# Substitutions in a nanobody against an IS701-like DDE domain protein

The surface covered by this nanobody was a group of helices and adjoining loops, rich in acidic side chains with nonpolar patches between them. It belonged to the target, a transposase IS701-like DDE domain-containing protein from Actinomycetes, possibly represented here by a single domain. All structures and binding outcomes below were computed, and none was measured.

Target sequence: MSQKSDRQQAREAVAAYHEAELAELVAHVAEAIDRFRSDELKVFGVDEVLFQYSRAAKELWKFCNVGNVQVTAGQLHGAPPIDWWERGTPRRTRRPVEEVPTSELE

Starting nanobody: EVQLVESGGGLVQPGGSLRLSCTASGMSVRFADAGWYRQAPGNQRELAATIKKDGSTEYADSVKGRFTISRDKNTVYLQMNSLKPEDTAVYYCHLSRRLLIDIYVDYWGQGTQVTVSS

Predicted complex (target, then binder):
Amino acid sequence: MSQKSDRQQAREAVAAYHEAELAELVAHVAEAIDRFRSDELKVFGVDEVLFQYSRAAKELWKFCNVGNVQVTAGQLHGAPPIDWWERGTPRRTRRPVEEVPTSELE
Amino acid sequence: EVQLVESGGGLVQPGGSLRLSCTASGMSVRFADAGWYRQAPGNQRELAATIKKDGSTEYADSVKGRFTISRDKNTVYLQMNSLKPEDTAVYYCHLSRRLLIDIYVDYWGQGTQVTVSS
């Protein structure tokens, strides 16, 4: 007979999941920093990766902390895995610029 | 730091089977494109099999029906059946993971020798 409630077990499972998935997101940031140090990624590329990390981490946090923890824990068992890094991809919502645009060089 | 380690190569008689494994450290292979490439002496490295992020697979014509690529959380597998002397090569594991929309990072293993000989 379990000495833990089903809700406590669900909280522990979701907390472990959250930490593991966050480590995967941090690994993307680490890759970007390594490439920046080796001149394979420029500083605006790093900034873009940090922005994607921020959005991905927010979506992961909402999944783990918003709603019923027992429902969330059930999804970890039965659902296809979620690619949280992909969830941080910027939306293509940029409207066309209406003034007379000029391409800049440099 | 991501490292790919291949294992399962060796010497086998024609018609035999081998199972190659590629274990990724420092990343999960769940959301990467993965593949096995091979290089025989004097030849260019060529694709043998791929498994994409969405699970779809592709095979070189020379191995279709004999090789099967698969994966779990941390490991990519190549099951090689009905092996022929022409399959003798160094087999390399490859992963490709998206960093940004237009930027992919490629990882390669050191290779594992497969020799098919009487």
């Amino acid at each position: 007979m379990s000495q833990k409630s089903d809700r406590q077990q669900a909280r522990e499972a979701v907390a472990a999941y959250h930490e593991a998935e966050l480590a995967e997101l941090v690994a993307h940031v680490a890759e970007a920093i390594d490439r920046f140090r080796s001149d394979e990624l420029k500083v605006f590329g790093v900034d873009e990766v940090l922005f994607q990390y921020s959005r991905a981490a927010k979506e992961l946090w909402k999944f783990c902390n918003v709603g019923n923890v027992q429902v969330t824990a059930g999804q970890l068992h039965g659902a296809p895995p979620i690619d949280w890094w992909e969830r941080g991809t910027p939306r293509r919502t940029r409207r066309p610029v209406e003034e007379v645009p000029t391409s800049e060089l440099e | 730091e991501v490292q790919l380690v291949e294992s399962g190569g060796g010497l086998v008689q024609p018609g035999g089977s081998l199972r190659l494994s590629c274990t990724a450290s420092g990343m999960s292979v769940r959301f990467a494109d993965a593949g096995w490439y091979r290089q025989a002496p004097g030849n260019q490295r060529e694709l043998a099999a791929t498994i994409k992020k969405d699970g779809s697979t592709e095979y070189a014509d020379s191995v279709k029906g004999r090789f099967t690529i698969s994966r779990d959380k941390n490991t990519v597998y190549l099951q090689m059946n009905s092996l022929k002397p022409e399959d003798t090569a160094v087999y390399y594991c490859h992963l490709s993971r998206r960093l940004l929309i237009d930027i992919y990072v490629d990882y390669w293993g050191q290779g594992t020798q497969v020799t098919v000989s009487s």

Residues are numbered sequentially along each chain, without an antibody numbering scheme. In the starting model, the binder's Arg30 (CDR1) formed a salt bridge with target Glu21, and its Phe31 lay against target Pro81, Ile82 and Asp83. Lys53 in CDR2 paired with target Asp83 and Glu86, while CDR3 reached across the helices. Each design was made from, and compared with, the best one so far, called the parent.

## Design 1

The substitutions p.Ser28Arg and p.Phe31Val in CDR1, with p.Leu100Met in CDR3, gave a design predicted to bind far worse. No reliable complex emerged. Valine offered much less surface than Phe31 to the target's Pro81 loop, and methionine replaced a branched leucine that had rested on target Glu48 and Val49. Ser28 had only grazed target Glu24. The loss could not be assigned to any one change.

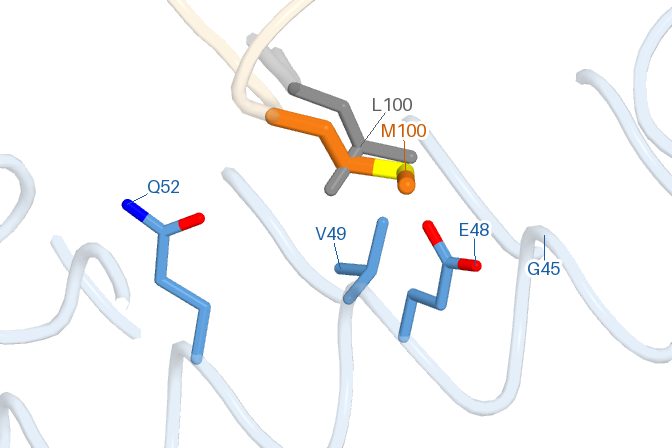
The p.Leu100Met site beside target Gly45, Glu48, Val49 and Gln52, with the old side chain in gray, the new one in orange and target residues in blue. In every panel, a dashed line is a polar contact in that particular model; only those that persist from model to model count as bonds in the text.

## Design 2

With p.Arg97Tyr, p.Leu99His and p.Leu100Pro in CDR3, computed binding fell sharply, and the nanobody could not be placed with confidence. Arg97 and Leu99 had both touched target His28, and Leu99 had also met Val49 and made a backbone hydrogen bond to Trp85. Histidine brought polarity to this patch, while proline at 100 may have distorted the loop.

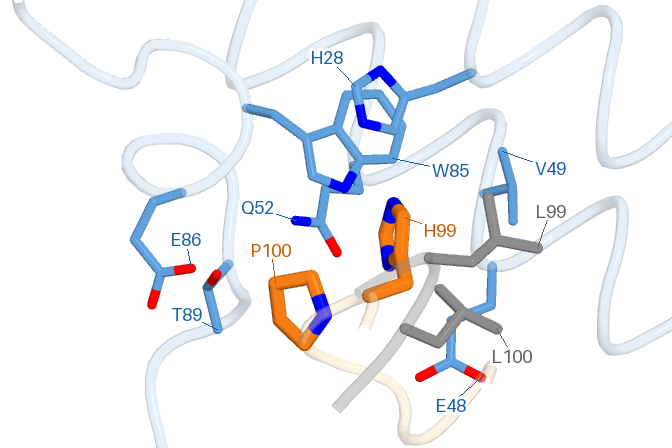
The p.Leu99His and p.Leu100Pro variant overlaid on the parent's pose, near target His28, Glu48, Val49 and Trp85.

## Design 3

A design carrying p.Leu99Phe, p.Ile101Glu, p.Asp102Asn and p.Ile103Leu in CDR3 was predicted to bind better. Phe99 kept the His28 contact and the backbone bond to Trp85, but met target Glu31 in place of Val49. Whereas Ile101 had merely brushed target Thr89, Glu101 formed a salt bridge with Arg92, a positive charge on this largely acidic surface. Leu103 settled against target Leu41, which isoleucine had scarcely reached. Position 102 made no lasting contact in either form.

Elsewhere, the binder's Leu100 gained target Gln52, and its Arg97 stopped lying against His28. Both the new charge pair and the nonpolar fit plausibly helped. All four substitutions passed into the new parent.

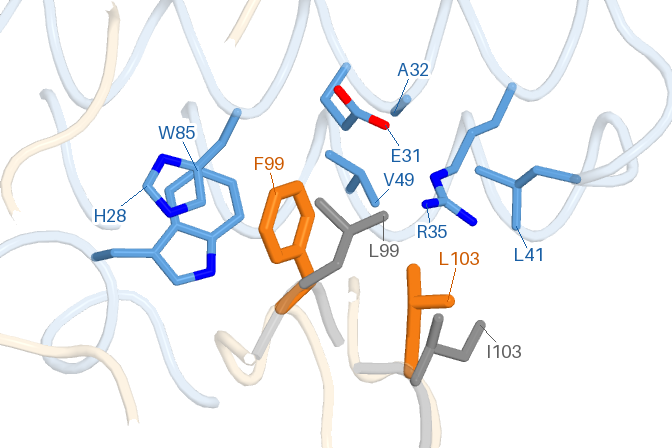
The p.Leu99Phe and p.Ile103Leu sites with target His28, Glu31, Leu41 and Trp85.

## Design 4

Combining p.Arg30Lys in CDR1 with p.Leu100Ile and p.Tyr107Ala in CDR3 sent computed binding far down and left the binding position uncertain. In the parent, Arg30 had paired with target Glu21 and Glu24, Leu100 had fitted against Glu48, Val49 and Gln52, and Tyr107 had covered Glu31. Lysine preserved charge and isoleucine preserved size, but both changed shape, and alanine removed a whole ring.

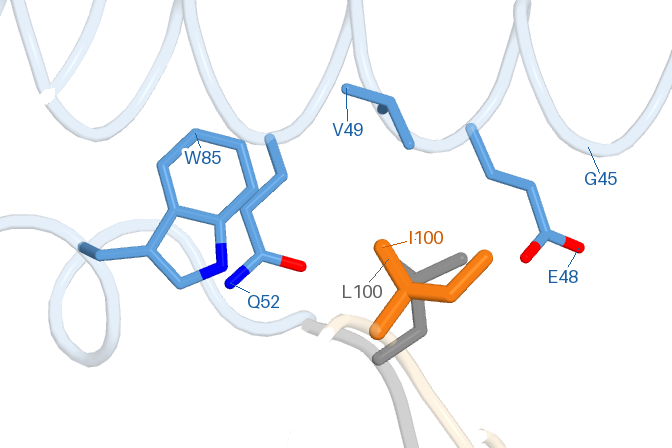
The p.Leu100Ile site among target Glu48, Val49, Gln52 and Trp85.

## Design 5

The substitutions p.Phe31Tyr, p.Lys53Arg and p.Glu101Ser, one in each CDR, were together predicted to bind far worse. No dependable pose was found. Serine could not keep the salt bridge to target Arg92, tyrosine added a hydroxyl beside the Pro81 loop, and arginine enlarged the group that had paired with target Asp83. Their separate effects remained unknown.

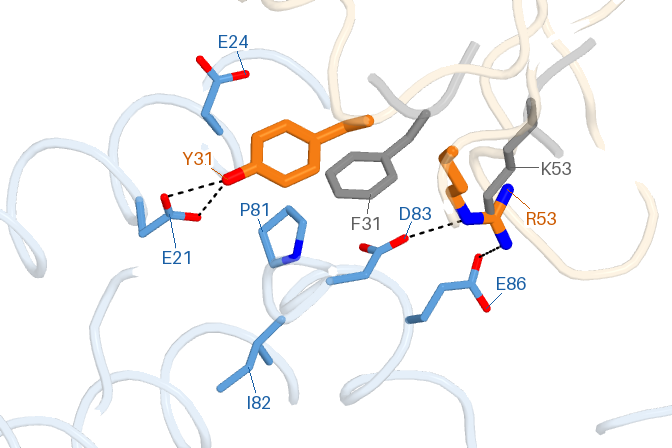
The p.Phe31Tyr and p.Lys53Arg sites near target Pro81, Ile82, Asp83 and Glu86.

## Design 6

On its own, p.Tyr107Phe in CDR3 lowered computed binding. The ring still lay against target Glu31 without its hydroxyl. The binder's Val105 gained contact with target Arg35, but Leu100 lost Gln52. A small readjustment of the loop may have been responsible, since the contact at 107 did not itself explain the decline. Tyrosine was retained.

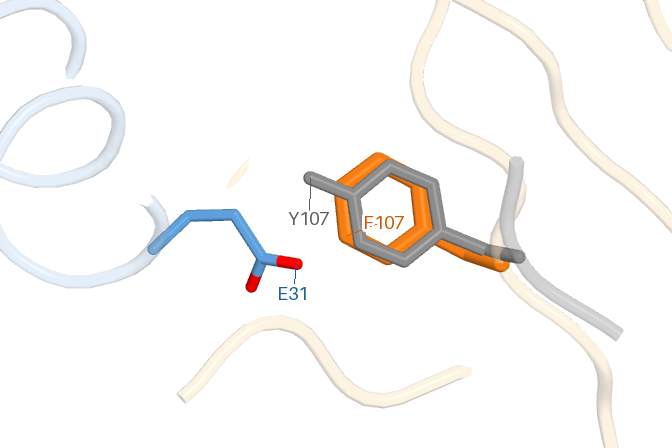
The p.Tyr107Phe site beside target Glu31.

## Design 7

The single substitution p.Arg97Lys in CDR3 raised computed binding. Arginine had formed a salt bridge with target Asp83, whereas lysine only skimmed His28, Asp83 and Trp85. Meanwhile, the binder's Met27 came to rest on target His28, and Val105 on Arg35. The slimmer side chain may have let both loops sit closer, outweighing the lost charge pair. This design became the parent.

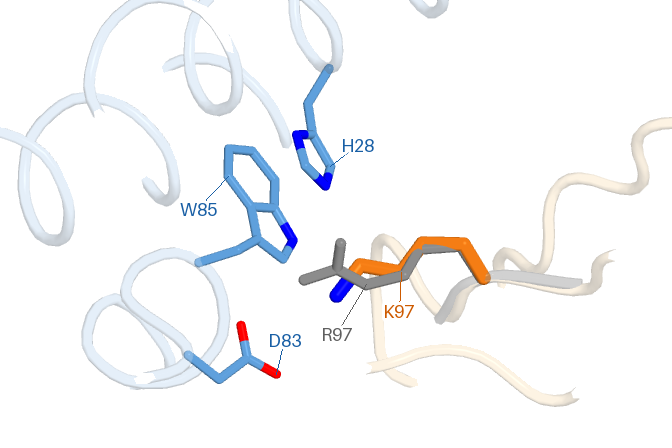
The p.Arg97Lys site among target His28, Asp83 and Trp85.

## Design 8

With p.Gly26Asn, p.Met27Tyr, p.Arg30Val and p.Phe31Trp in CDR1, the nanobody was predicted to bind worse. Asn26, like glycine, made only glancing contact. Tyr27 added a hydrogen bond to target His28 but gave up methionine's contact with Ala27. Val30 lost the hold on target Pro81 that arginine had in this parent, while Trp31 covered the same residues as phenylalanine. The binder's Lys73 gained a salt bridge with target Glu21. The lost packing may have cost more than the new polar bonds returned.

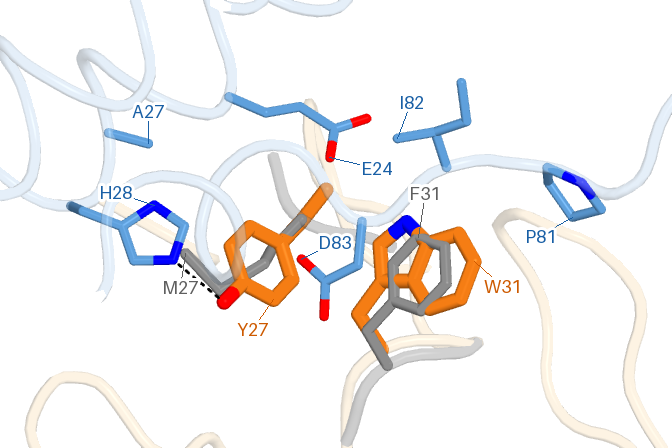
The p.Phe31Trp and p.Met27Tyr sites with target Ala27, His28, Pro81, Ile82 and Asp83.

## Design 9

Computed binding went up with p.Gly26Ile and p.Ser28Ala in CDR1 and p.Tyr107Phe in CDR3. Ile26 supplied a nonpolar side chain against target Glu24 and Ala27, which glycine had hardly reached. Ala28 kept serine's hydrogen bond to Glu24, which was made through the backbone. Phe107 stayed on target Glu31, and the binder's Asp106 gained a backbone hydrogen bond to Arg35.

Because p.Tyr107Phe alone had been unfavorable in an earlier parent, the CDR1 changes were the likelier source of the gain, although this was not isolated. All three were carried forward.

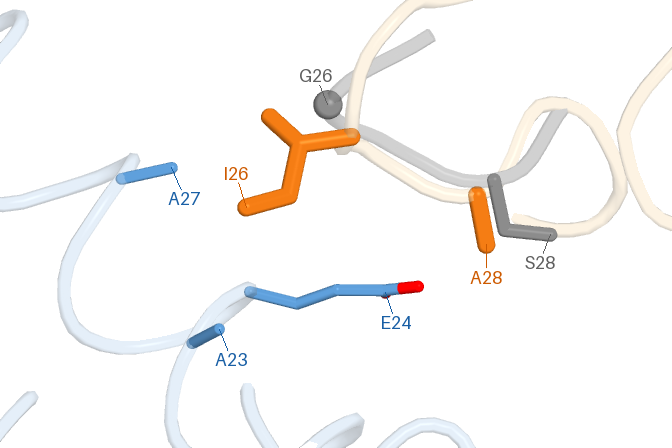
The p.Gly26Ile and p.Ser28Ala sites beside target Ala23, Glu24 and Ala27.

## Design 10

Introduced alone, p.Arg30Lys in CDR1 was predicted to bind far worse, and the model no longer settled on a pose. Arg30 had lain against target Pro81, perhaps helped by its flat guanidinium group. Positive charge was evidently not enough. Yet design 8 had stayed docked with valine here, so losing Pro81 did not fully explain so large a fall.

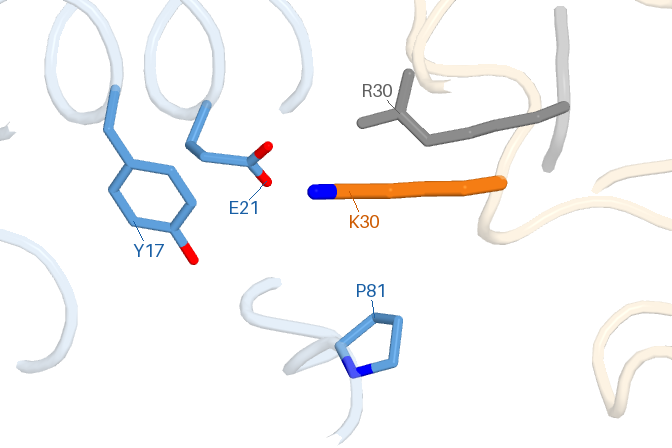
The p.Arg30Lys site near target Tyr17, Glu21 and Pro81.

## Design 11

The set p.Ile26Gly, p.Arg98Gln, p.Phe99Leu and p.Glu101Ile produced a large drop in computed binding. No convincing complex remained. The CDR3 changes removed the charges that had paired Arg98 with target Glu86 and Glu101 with target Arg92. The smaller residues at 26 and 99 also offered less surface to the helix bearing target Ala27 and His28. Any of these losses could have contributed.

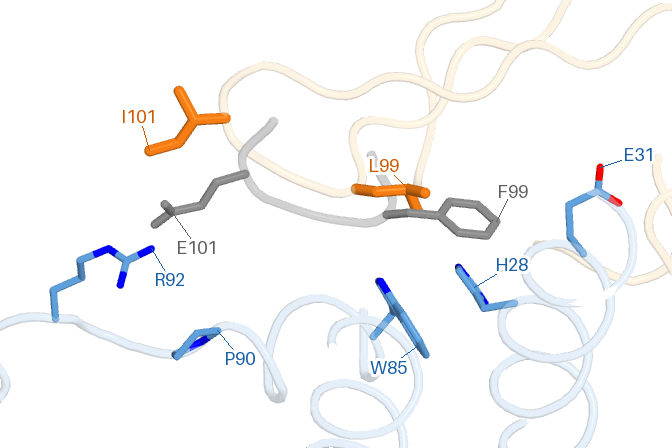
The p.Phe99Leu and p.Glu101Ile variant superposed on the parent's pose, with target His28, Glu31, Trp85 and Arg92.

## Design 12

With p.Leu100Ser in CDR3 as its only change, the design was predicted to bind far worse and had no trustworthy pose. Leucine had covered target Val49 and its neighbors Glu48 and Gln52, a surface that small, polar serine was poorly suited to fill. This comparison isolated position 100 and suggested that it served as a nonpolar anchor.

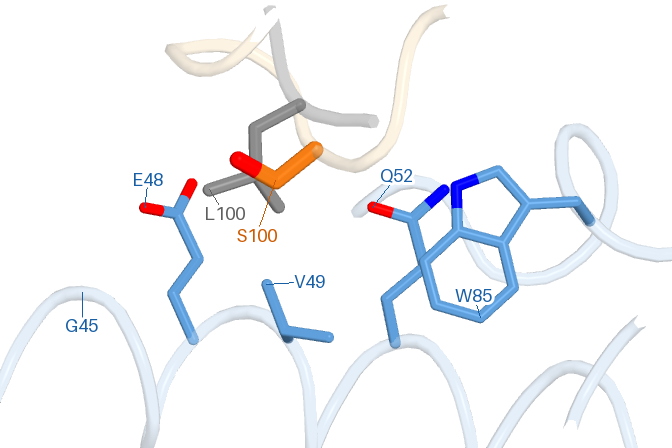
The p.Leu100Ser site among target Gly45, Glu48, Val49 and Gln52.

## Design 13

Restoring four starting residues through p.Ile26Gly, p.Ala28Ser, p.Lys97Arg and p.Phe99Leu drove computed binding steeply down. Gly26 only brushed target Ala27, Ser28 lacked the backbone bond to Glu24, and Leu99 kept His28 and Trp85 but lost Glu31. Arg97 retained the hydrogen bond that lysine made to target His28 in this parent, and also leaned against it. However, the binder's Met27 left target Ala27 and His28, and Arg30 left Pro81. CDR1 thus appeared to have loosened as a whole.

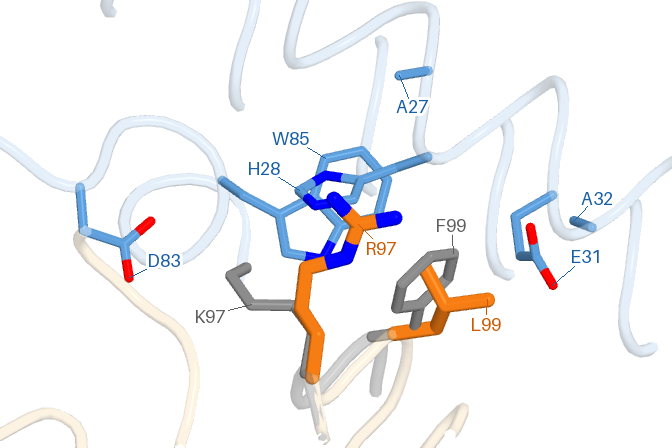
The p.Phe99Leu and p.Lys97Arg sites with target His28, Glu31, Asp83 and Trp85.

## Design 14

The substitution p.Ile26Leu in CDR1 left computed binding about the same. Leucine touched target Ala27 but not Glu24, and the binder's Met27 lost its own contact with Ala27. The position seemed to accept either aliphatic shape. The parent kept isoleucine.

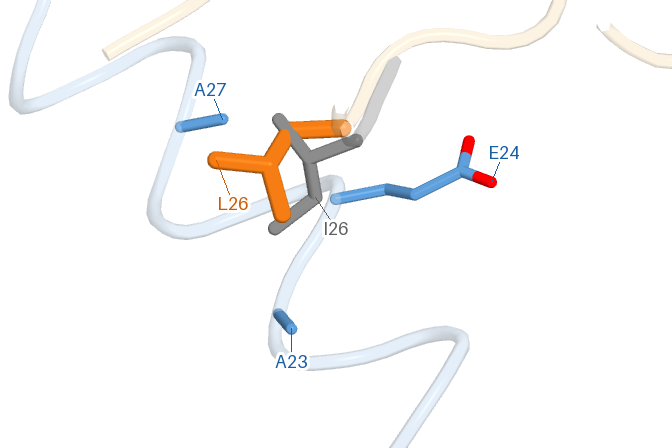
The p.Ile26Leu site beside target Ala23, Glu24 and Ala27.

## Design 15

A design with p.Lys97Arg, p.Phe99Leu and p.Leu100Gly in CDR3 was predicted to bind far worse. The nanobody shifted on the target. Gly100 lost Val49 and only grazed Glu48 and Gln52, while Leu99 and Val105 both lacked contact with Glu31. Arg97 gained packing against target His28 and a salt bridge with Asp83. New hydrogen bonds joined Arg98 to target Trp85 and Thr89, and the Glu101 backbone to Glu48. These polar gains apparently could not replace the lost nonpolar fit.

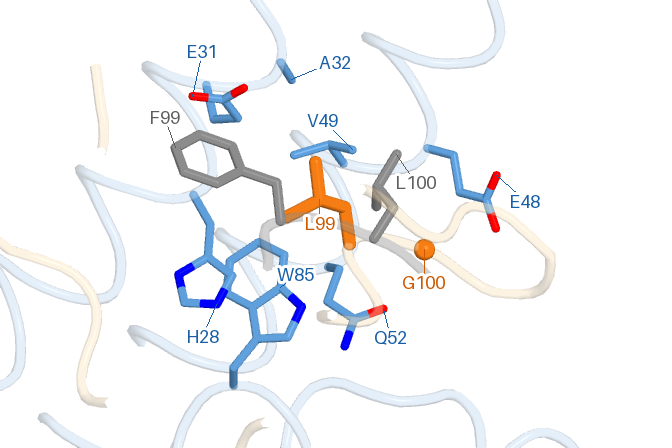
The p.Phe99Leu and p.Leu100Gly sites with target His28, Glu31, Glu48, Val49 and Gln52.

## Design 16

With p.Phe31Tyr in CDR1 and p.Phe99Trp and p.Leu100Ser in CDR3, computed binding went far down, and no secure placement was found. The larger rings replaced phenylalanines that had met the target's Pro81 loop and its His28 and Glu31. Since serine at 100 had caused a similar fall by itself, little could be concluded about either ring.

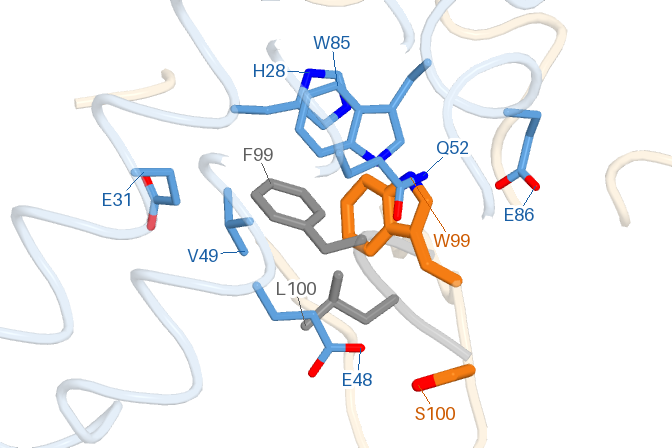
The p.Phe99Trp and p.Leu100Ser variant laid over the parent's pose, near target His28, Glu31, Val49 and Trp85.

## The final nanobody

Design 9 was the best overall, combining its own substitutions with those of designs 3 and 7. It was predicted to bind far better than the starting nanobody, with a confidently modelled interface.

Final sequence: EVQLVESGGGLVQPGGSLRLSCTASIMAVRFADAGWYRQAPGNQRELAATIKKDGSTEYADSVKGRFTISRDKNTVYLQMNSLKPEDTAVYYCHLSKRFLENLYVDFWGQGTQVTVSS

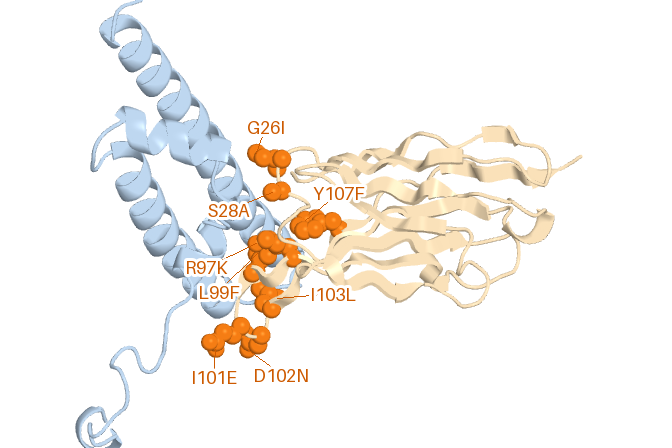
The whole final complex, with the target in pale blue, the binder in pale orange and side chains that differ from the start as orange spheres.

## What this target wants from a binder

The predictions favored a close nonpolar fit in CDR3. Leu100 against target Glu48, Val49 and Gln52 had the clearest support, as every design that replaced it fared far worse, though only serine was tested alone. The best design also placed Phe99 on target His28 and Glu31, Leu103 on Leu41, and Val105 and Phe107 on Glu31. In CDR1, the models favored isoleucine or leucine at 26 beside target Ala27, with Met27 on His28, and Arg30 and Phe31 on the Pro81 loop.

Around this packing, the favored design matched charges locally, pairing binder Lys53 with target Asp83, Arg98 with Glu86, and Glu101 with Arg92. Lysine was preferred to arginine at 97, but the reverse held at 30. One possible repulsion remained untested, between the binder's framework Glu1 and target Asp34.

The predictions argued against a small or polar residue at 100, lysine at 30, and trading packed surface for extra hydrogen bonds or salt bridges.